Edits to a nanobody directed at an HPt domain-containing protein

The starting design is a 126-residue nanobody (VHH), modelled with its three CDR loops against a helical face of an HPt domain-containing protein from an Armatimonadota bacterium.

Target sequence: MTEQINRDQNWLNEARSRYIESGSKKISDLEQAIEEVKSDPENKNQKRRLGRLLHNLIGSGASYGFPEISEIARYMAECIKSKSKNEPRLDEETIKNLQRSLNRLRDLFKKLQAQ

Starting nanobody: QVQLQESGGGLVQAGGSLRLSCAASGNTSSINIMGWYRQAPGKERELVASITFTGTTYYADSVKGRFTISRDNAKNTVYLQMNSLKPEDTAVYYCAADDNFFGSGGRLRPEHVGYWGQGTQVTVSS

The predicted pose of the binder on its target:
């Protein structure tokens, strides 16, 4: 329970802080990906890119100790995979649901950044 | 700001059913958990049921098995289906929501409520 343990805890806190600090970029990337799916709905690549961003966020949220980030990202991922994977188009209700969930993520990152 | 609007209250005979609705408007992305509290005459307000936007639910023991909470995220609306109503369920029912609370589980504790509805009366006659 010595200085080495204190240094390890410091490193983890700094890593978590840098993760939260990167929240603006994560939100911007998701916003762009949702807009691309909305504006180019027959393009499977756009939906696939959105899925990758969400998958990465699910993993990273849990890994850095922010399960609420992972929960929101998992909800969004479920929204986009409820149809056949050969059907690229997401309906208007799904797009609105993704946009609302993005706003929840934005607010969560803001709250965590203010801590 | 968020506004919560309840509907669906009324008078019903014991054994009957009612469905309450609560629509949220305004900055609804600040809401993660919505639910229902109730207050009977002379009693403290108590949590009845709550639900997160991802679908995780909480029920008070007194209503478990009889009440079902559900949520339509597209409409920002929560519903409370109340079956097998008893005179003991008579109360003013208040819609409640958090304000940017990111906690675990589906339970909307009173210290995390940020918004209250005006209440709707439910009266169960014997």
């Amino acid at each position: 329970m010595t200085e080495q343990i204190n240094r390890d805890q410091n490193w983890l806190n700094e890593a978590r802080s840098r993760y939260i600090e990167s929240g603006s970029k994560k939100i911007s990337d998701l916003e762009q990906a949702i807009e691309e799916v909305k504006s180019d709905p027959e393009n499977k690549n756009q939906k696939r890119r959105l899925g990758r961003l969400l998958h990465n966020l699910i993993g990273s949220g849990a890994s850095y100790g922010f399960p609420e980030i992972s929960e929101i990202a998992r909800y969004m991922a479920e929204c986009i995979k409820s149809k056949s994977k050969n059907e690229p188009r997401l309906d208007e209700e799904t797009i609105k649901n993704l946009q609302r969930s993005l706003n929840r993520l934005r607010d969560l990152f803001k709250k965590l950044q203010a801590q | 700001q968020v506004q919560l609007q309840e509907s669906g209250g009324g008078l019903v005979q014991a054994g009957g059913s009612l469905r309450l609705s609560c629509a949220a408007s305004g900055n609804t992305s600040s809401i993660n958990i919505m639910g229902w509290y109730r207050q009977a005459p002379g009693k403290e307000r108590e949590l009845v049921a709550s639900i997160t936007f991802t679908g995780t639910t909480y029920y008070a023991d007194s209503v478990k098995g009889r009440f079902t909470i559900s949520r339509d995220n597209a409409k920002n609306t929560v519903y409370l289906q109340m079956n097998s109503l008893k005179p003991e369920d008579t109360a003013v029912y208040y819609c409640a929501a958090d304000d940017n609370f990111f906690g675990s589980g589906g339970r909307l504790r009173p210290e995390h409520v940020g918004y209250w509805g005006q209440g709707t009366q439910v009266t169960v006659s014997s």

Numbering is sequential along each chain and follows no antibody scheme. In CDR2, Phe53 lies against target Ile72, Tyr75 and Arg104, and Thr54 hydrogen-bonds to target Glu71. In CDR3, Phe102 covers a patch around target Leu108. Binder Ile31 and Asn100 make backbone hydrogen bonds to target Arg104 and Lys111, respectively. Framework Asn73 hydrogen-bonds to target Tyr75, while framework Arg71 sits near the likewise positive target Arg104. All structures and outcomes are computed, and none is confirmed by experiment. Each design is made from and compared with the baseline, the best design so far.

(1) The first design combines S29G, T54R, G103Q and S104R. Binder Thr54 contacts target Glu71 and Tyr75, while the other three residues only graze the target. The combination is disfavored by the calculation, and no reliable pose emerges. Losing the threonine's hydrogen bond may contribute, but the four edits cannot be separated.

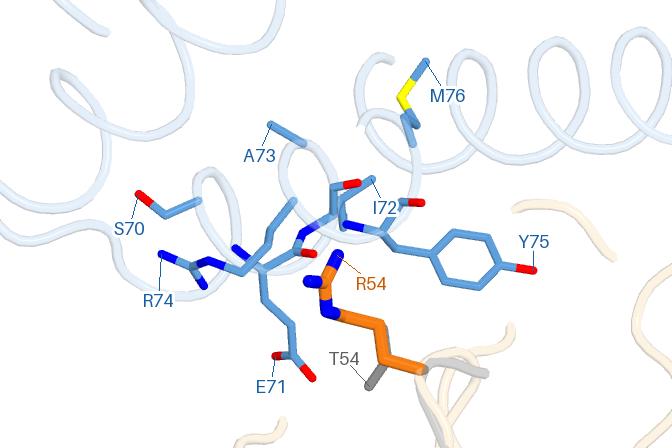
T54R overlaid on the baseline pose near target Glu71 and Tyr75, with the old side chain gray, the new one orange and target residues blue. Here and below, any dashes link polar atoms that lie close in one sampled model; the text goes by what most predictions agree on, which may be fewer bonds.

(2) F102V shrinks the binder side chain that rests on target Glu68, Ile72, Asp107, Leu108 and Lys111. The edit is expected to reduce affinity. The nanobody's placement becomes uncertain, perhaps because, in this sequence context, valine cannot replace the ring's broad contact.

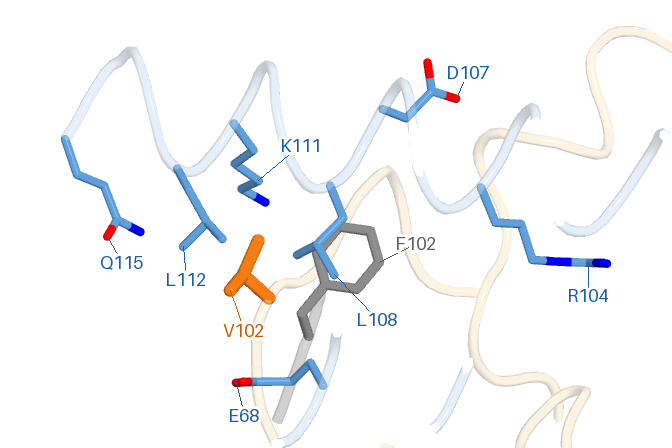
F102V beside target Glu68, Leu108 and Lys111.

(3) S29R puts a long, positive side chain in CDR1, where serine brushes target Asn103, Arg104 and Asp107. The calculation disfavors it and gives no dependable pose. Crowding, or repulsion from target Arg104, may outweigh any attraction to Asp107.

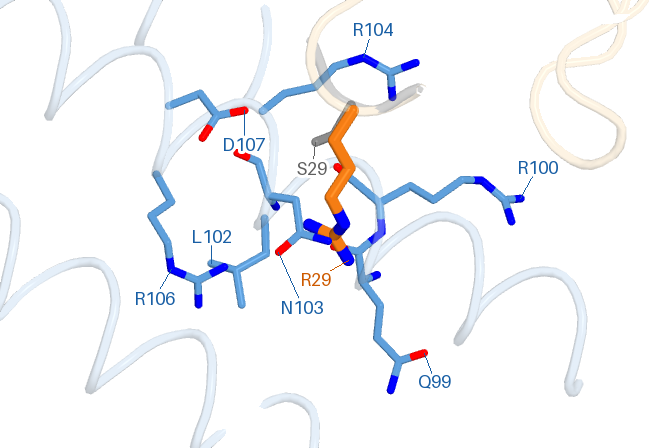
S29R overlaid on the baseline pose near target Asn103, Arg104 and Asp107.

(4) F102W enlarges the binder ring that spans target Glu68, Ile72, Asp107, Leu108 and Lys111. Predicted affinity is essentially unchanged, and the baseline stays. Tryptophan lies against target Glu68 alone, which suggests that phenylalanine's exact set of contacts is not essential.

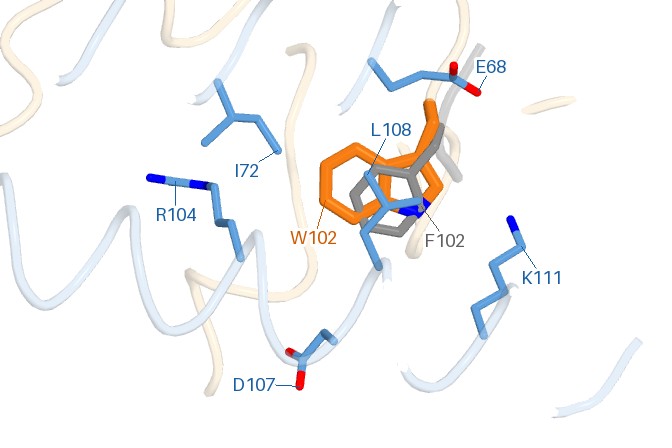
F102W with target Glu68, Ile72, Leu108 and Lys111.

(5) S29Y places an aromatic ring at the binder's light contact with target Asn103, Arg104 and Asp107. Reduced affinity is expected, and the pose is unresolved. Since tyrosine is uncharged, bulk is a plausible problem shared with arginine.

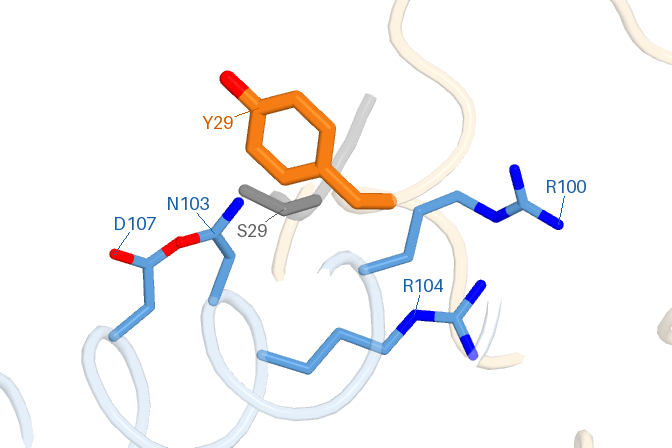
S29Y near target Arg100, Asn103, Arg104 and Asp107.

(6) F53H and N100S alter the binder ring lying on target Ile72, Tyr75 and Arg104, and the residue whose backbone bonds to target Lys111. The pair is disfavored by the calculation. No trustworthy pose results. The more polar histidine may suit that partly nonpolar patch poorly, although N100S could also be responsible.

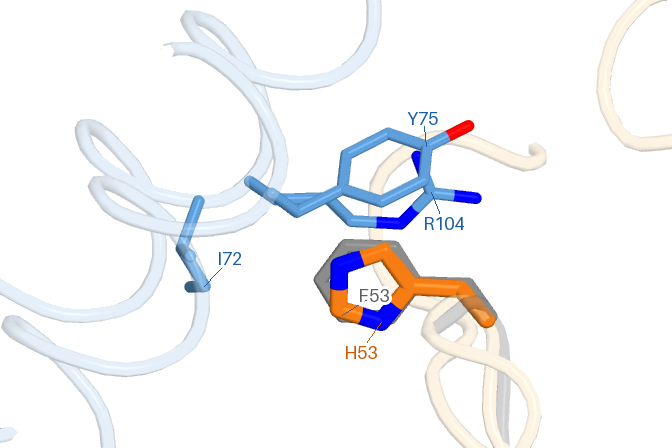
F53H overlaid on the baseline pose against target Ile72, Tyr75 and Arg104.

(7) F53W and T54P change adjacent CDR2 residues that together cover target Glu71, Ile72, Tyr75 and Arg104. This design is expected to reduce affinity and cannot be placed with confidence. Proline removes a hydroxyl and constrains the backbone, while tryptophan needs more room, so either could disturb the loop.

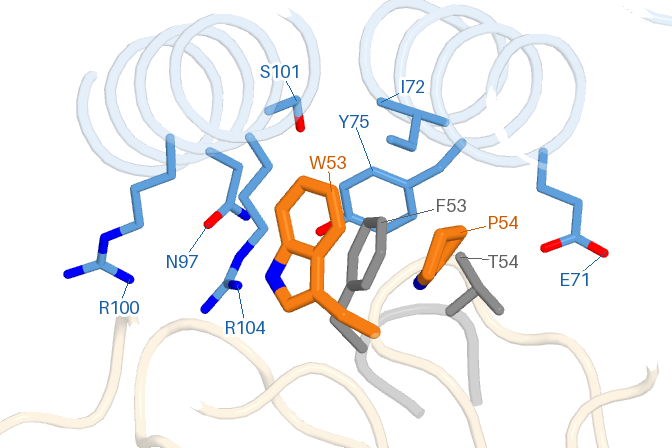
F53W and T54P near target Glu71, Ile72, Tyr75 and Arg104.

(8) D99Q and G103D relocate a negative charge within CDR3. Binder Asp99 has no stable target contact, and Gly103 skims target Glu68. The calculation favors this design, which becomes the baseline. Binder Gln99 also lacks a stable contact, Asp103 sits near the like charge of target Glu68, and binder Phe102 gains target Glu71 while losing Leu108. These contacts do not readily explain the gain.

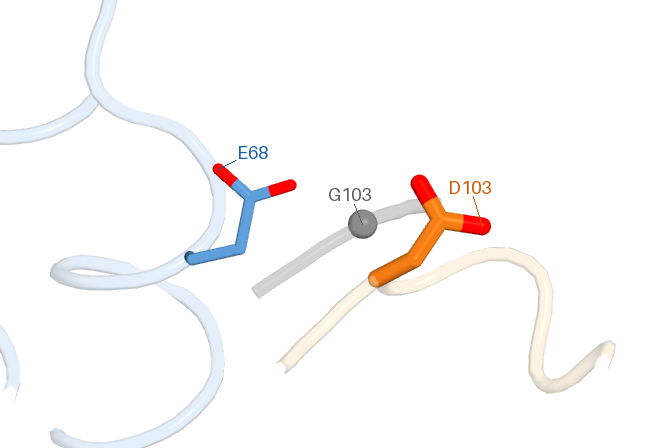
G103D next to target Glu68.

(9) F102V is applied to the new baseline, where the ring lies against target Glu68 and Glu71. A large reduction in affinity is expected. With no reliable pose to inspect, one inference is that this version of the interface also leans on a large side chain here.

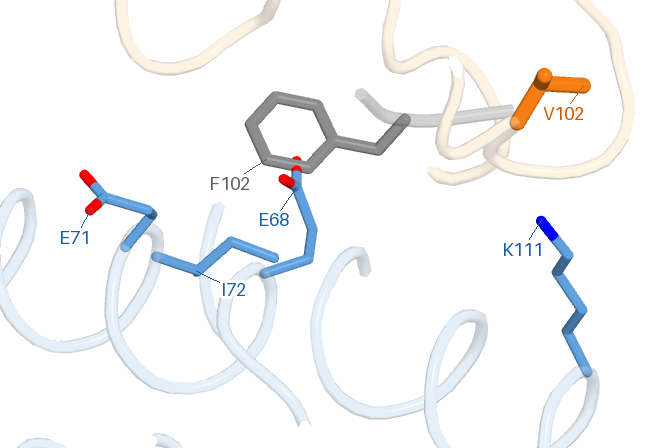
F102V with target Glu68, Glu71, Ile72 and Lys111.

(10) F53Y adds a hydroxyl to the binder ring that meets target Ile72, Tyr75 and Arg104. It is strongly disfavored by the calculation, and the binding mode is uncertain. A hydroxyl is costly to bury without a partner, and it may find none in this context.

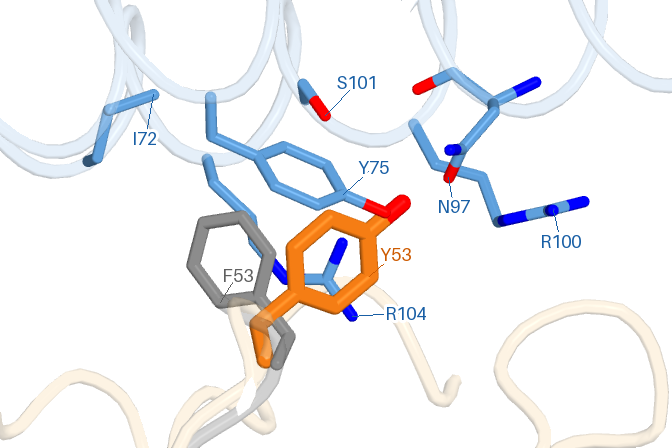
F53Y overlaid on the baseline pose near target Tyr75, Ser101 and Arg104.

(11) S29L introduces a hydrophobic side chain where binder serine grazes target Asn103, Arg104 and Asp107. Predicted affinity falls sharply, with no dependable pose. Like arginine and tyrosine, leucine may be too large for this polar edge.

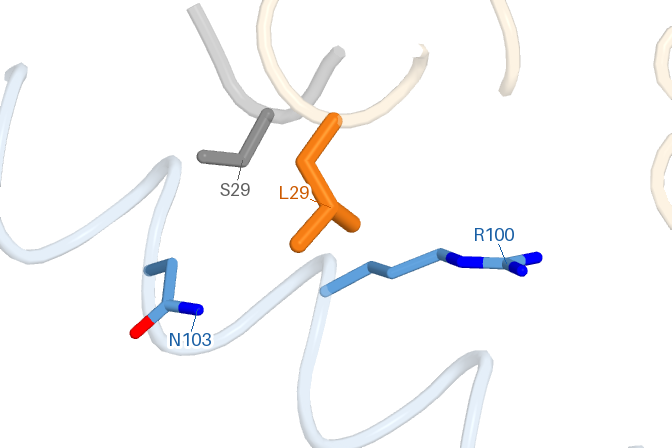
S29L near target Arg100 and Asn103.

(12) S29I, F53I, T54H and F102G span all three loops. Binder Ser29 makes only light contact, but the other three residues cover target Glu68, Glu71, Ile72, Tyr75 and Arg104. The calculation strongly disfavors the set and leaves its placement unresolved. Losing two rings and the threonine at once probably removes too much of the interface.

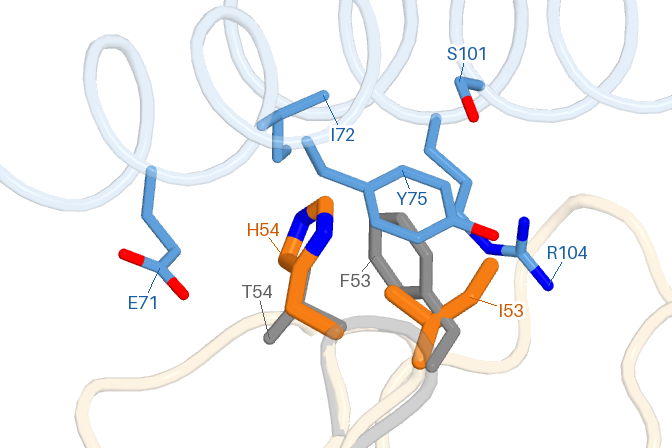
F53I and T54H overlaid on the baseline pose by target Glu71, Ile72 and Tyr75.

(13) F53I alone swaps the binder ring on target Ile72, Tyr75 and Arg104 for a branched aliphatic group. This is expected to reduce affinity greatly, and no credible pose is found. A flat ring probably fits the target's tyrosine and arginine better.

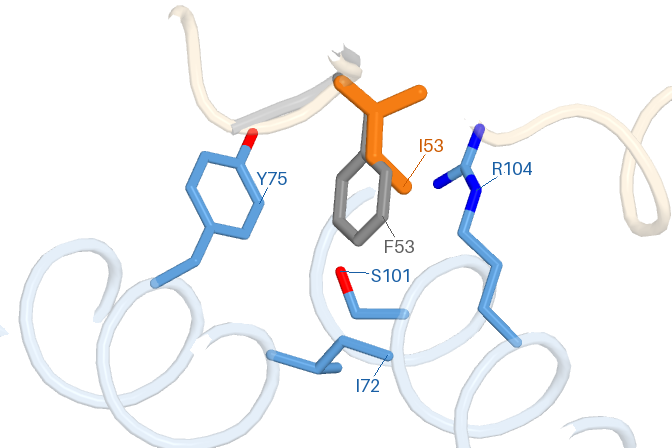
F53I overlaid on the baseline pose among target Ile72, Tyr75 and Arg104.

(14) F53Y, T56R, F102V and D103G are made together. Binder Phe53 contacts target Ile72, Tyr75 and Arg104, while binder Thr56, Phe102 and Asp103 face the target's Glu68 and Glu71 patch. The design is strongly favored by the calculation and becomes the baseline. Binder Tyr53 lies against target Tyr75 and Arg104 and hydrogen-bonds to the side chain and backbone of target Ser101. Binder Arg56 forms a salt bridge with target Glu71, and Val102 meets target Glu68, Leu108, Lys111 and Leu112. CDR1 gains backbone bonds to target Arg104 and Lys111, replacing bonds from binder Asn32 and Asn100. Since F53Y and F102V are each disfavored alone, context appears decisive. The salt bridge and the removal of an acid near target Glu68 may permit a fit that suits both, but no edit is isolated.

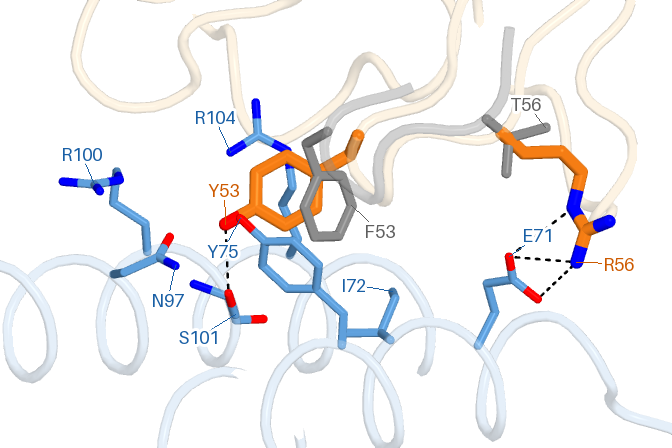
F53Y and T56R with target Glu71, Tyr75, Ser101 and Arg104.

(15) This design carries I31L, T54D, F101R and S104G. Binder Thr54 contacts target Glu71, Ile72 and Tyr75, and Ser104 rests on target Pro67. Binder Ile31 and Phe101 brush target Arg104 and Lys111, respectively. Affinity is expected to drop steeply, and the pose is uncertain. Repulsion is a possible cause, as the aspartate would face target Glu71 and the arginine target Lys111.

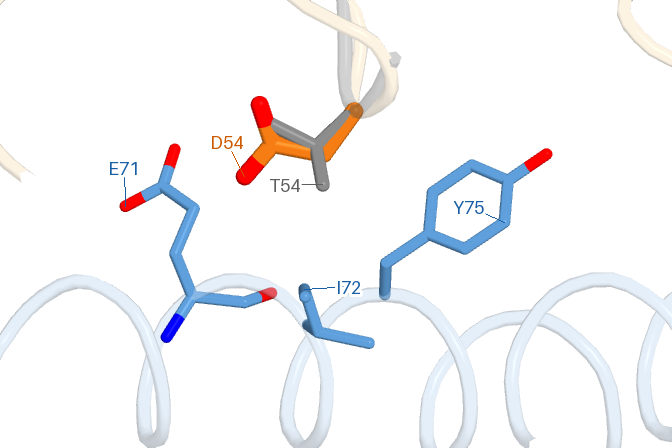
T54D overlaid on the baseline pose near target Glu71, Ile72 and Tyr75.

(16) Y58N replaces a CDR2 tyrosine that has no persistent target contact. The edit is expected to enhance affinity and is carried forward. The asparagine likewise makes no stable contact, so the effect is probably indirect. Binder Ser29 now meets target Asn103, and binder Gln99 and Gly103 gain backbone bonds to target Lys111 and Glu68, respectively. Binder Thr54 and Val102 lose some packing.

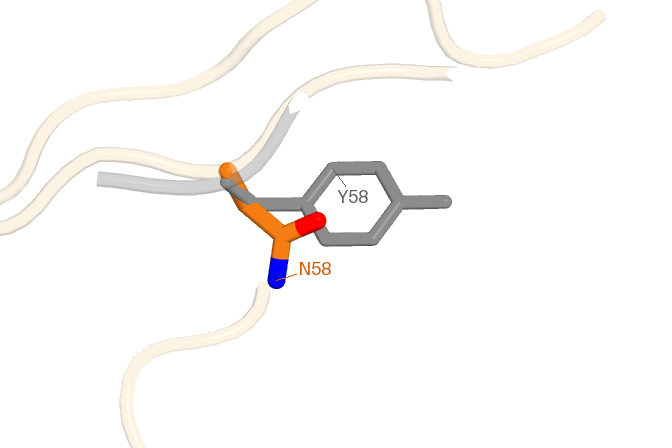
Y58N, with no target residue close enough to be drawn.

(17) H112G removes a CDR3 side chain that makes no lasting contact with the target. Favored by the calculation, this design becomes the baseline. The glycine has no stable contact either, but binder Phe101 gains target Glu68 and Leu108, and Thr54 regains target Ile72. Added flexibility may let CDR3 settle against the helices.

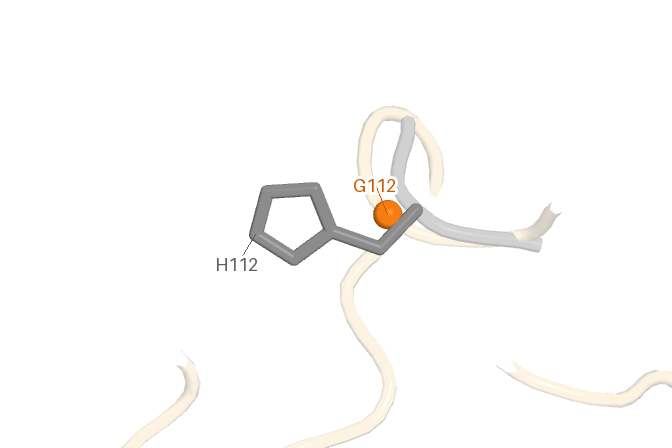
H112G, with no target residue within drawing distance.

(18) T54F replaces the binder threonine that hydrogen-bonds to target Glu71 and lies against Ile72 and Tyr75. The calculation strongly disfavors it. The ring keeps those neighbors and reaches target Arg104, but cannot make the hydrogen bond. Binder Tyr53 loses its bond to the backbone of target Ser101, and CDR1 loses contacts with target Asn103 and Lys111, suggesting that the bulk displaces nearby loops.

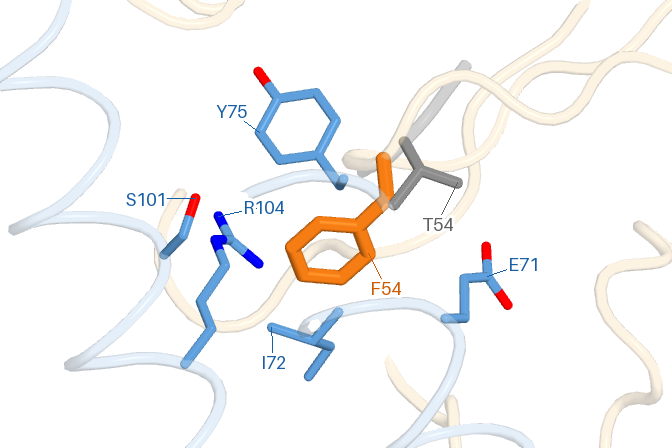
T54F among target Glu71, Ile72, Tyr75 and Arg104.

The best design overall is design 17, which carries F53Y, T56R, Y58N, D99Q, F102V and H112G. Its interface is modelled with confidence, and its expected affinity is greatly enhanced over the start.

Final nanobody: QVQLQESGGGLVQAGGSLRLSCAASGNTSSINIMGWYRQAPGKERELVASITYTGRTNYADSVKGRFTISRDNAKNTVYLQMNSLKPEDTAVYYCAADQNFVGSGGRLRPEGVGYWGQGTQVTVSS

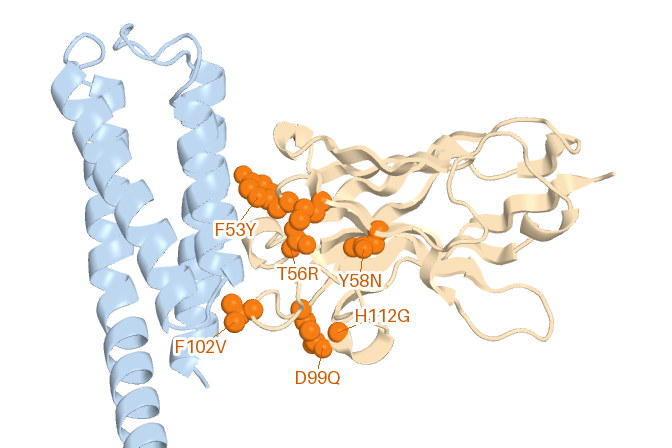
The final complex, with the target pale blue, the binder pale orange and side chains that differ from the start as orange spheres.

The predictions favor an interface carried by CDR2 and CDR3. Binder position 53 takes a tyrosine that lies against target Tyr75, Arg100 and Arg104 and hydrogen-bonds to Asn97 and Ser101. Target Glu71 is met by small hydroxyl donors, binder Thr52 and Thr54, and by the positive Arg56. Hydrophobic binder Phe101 and Val102 cover target Phe66, Ile72, Leu108 and Leu112, while CDR1 and CDR3 add backbone hydrogen bonds to target Glu68, Arg104 and Lys111. Away from direct contact, asparagine at binder position 58 and glycine at 112 are preferred.

The calculations argue against enlarging binder Ser29, giving position 53 an aliphatic side chain, or trading the Thr54 hydroxyl for bulk. They favor Tyr53 and Val102 as part of a combination with Arg56 and Gly103, and disfavor each when it is introduced alone.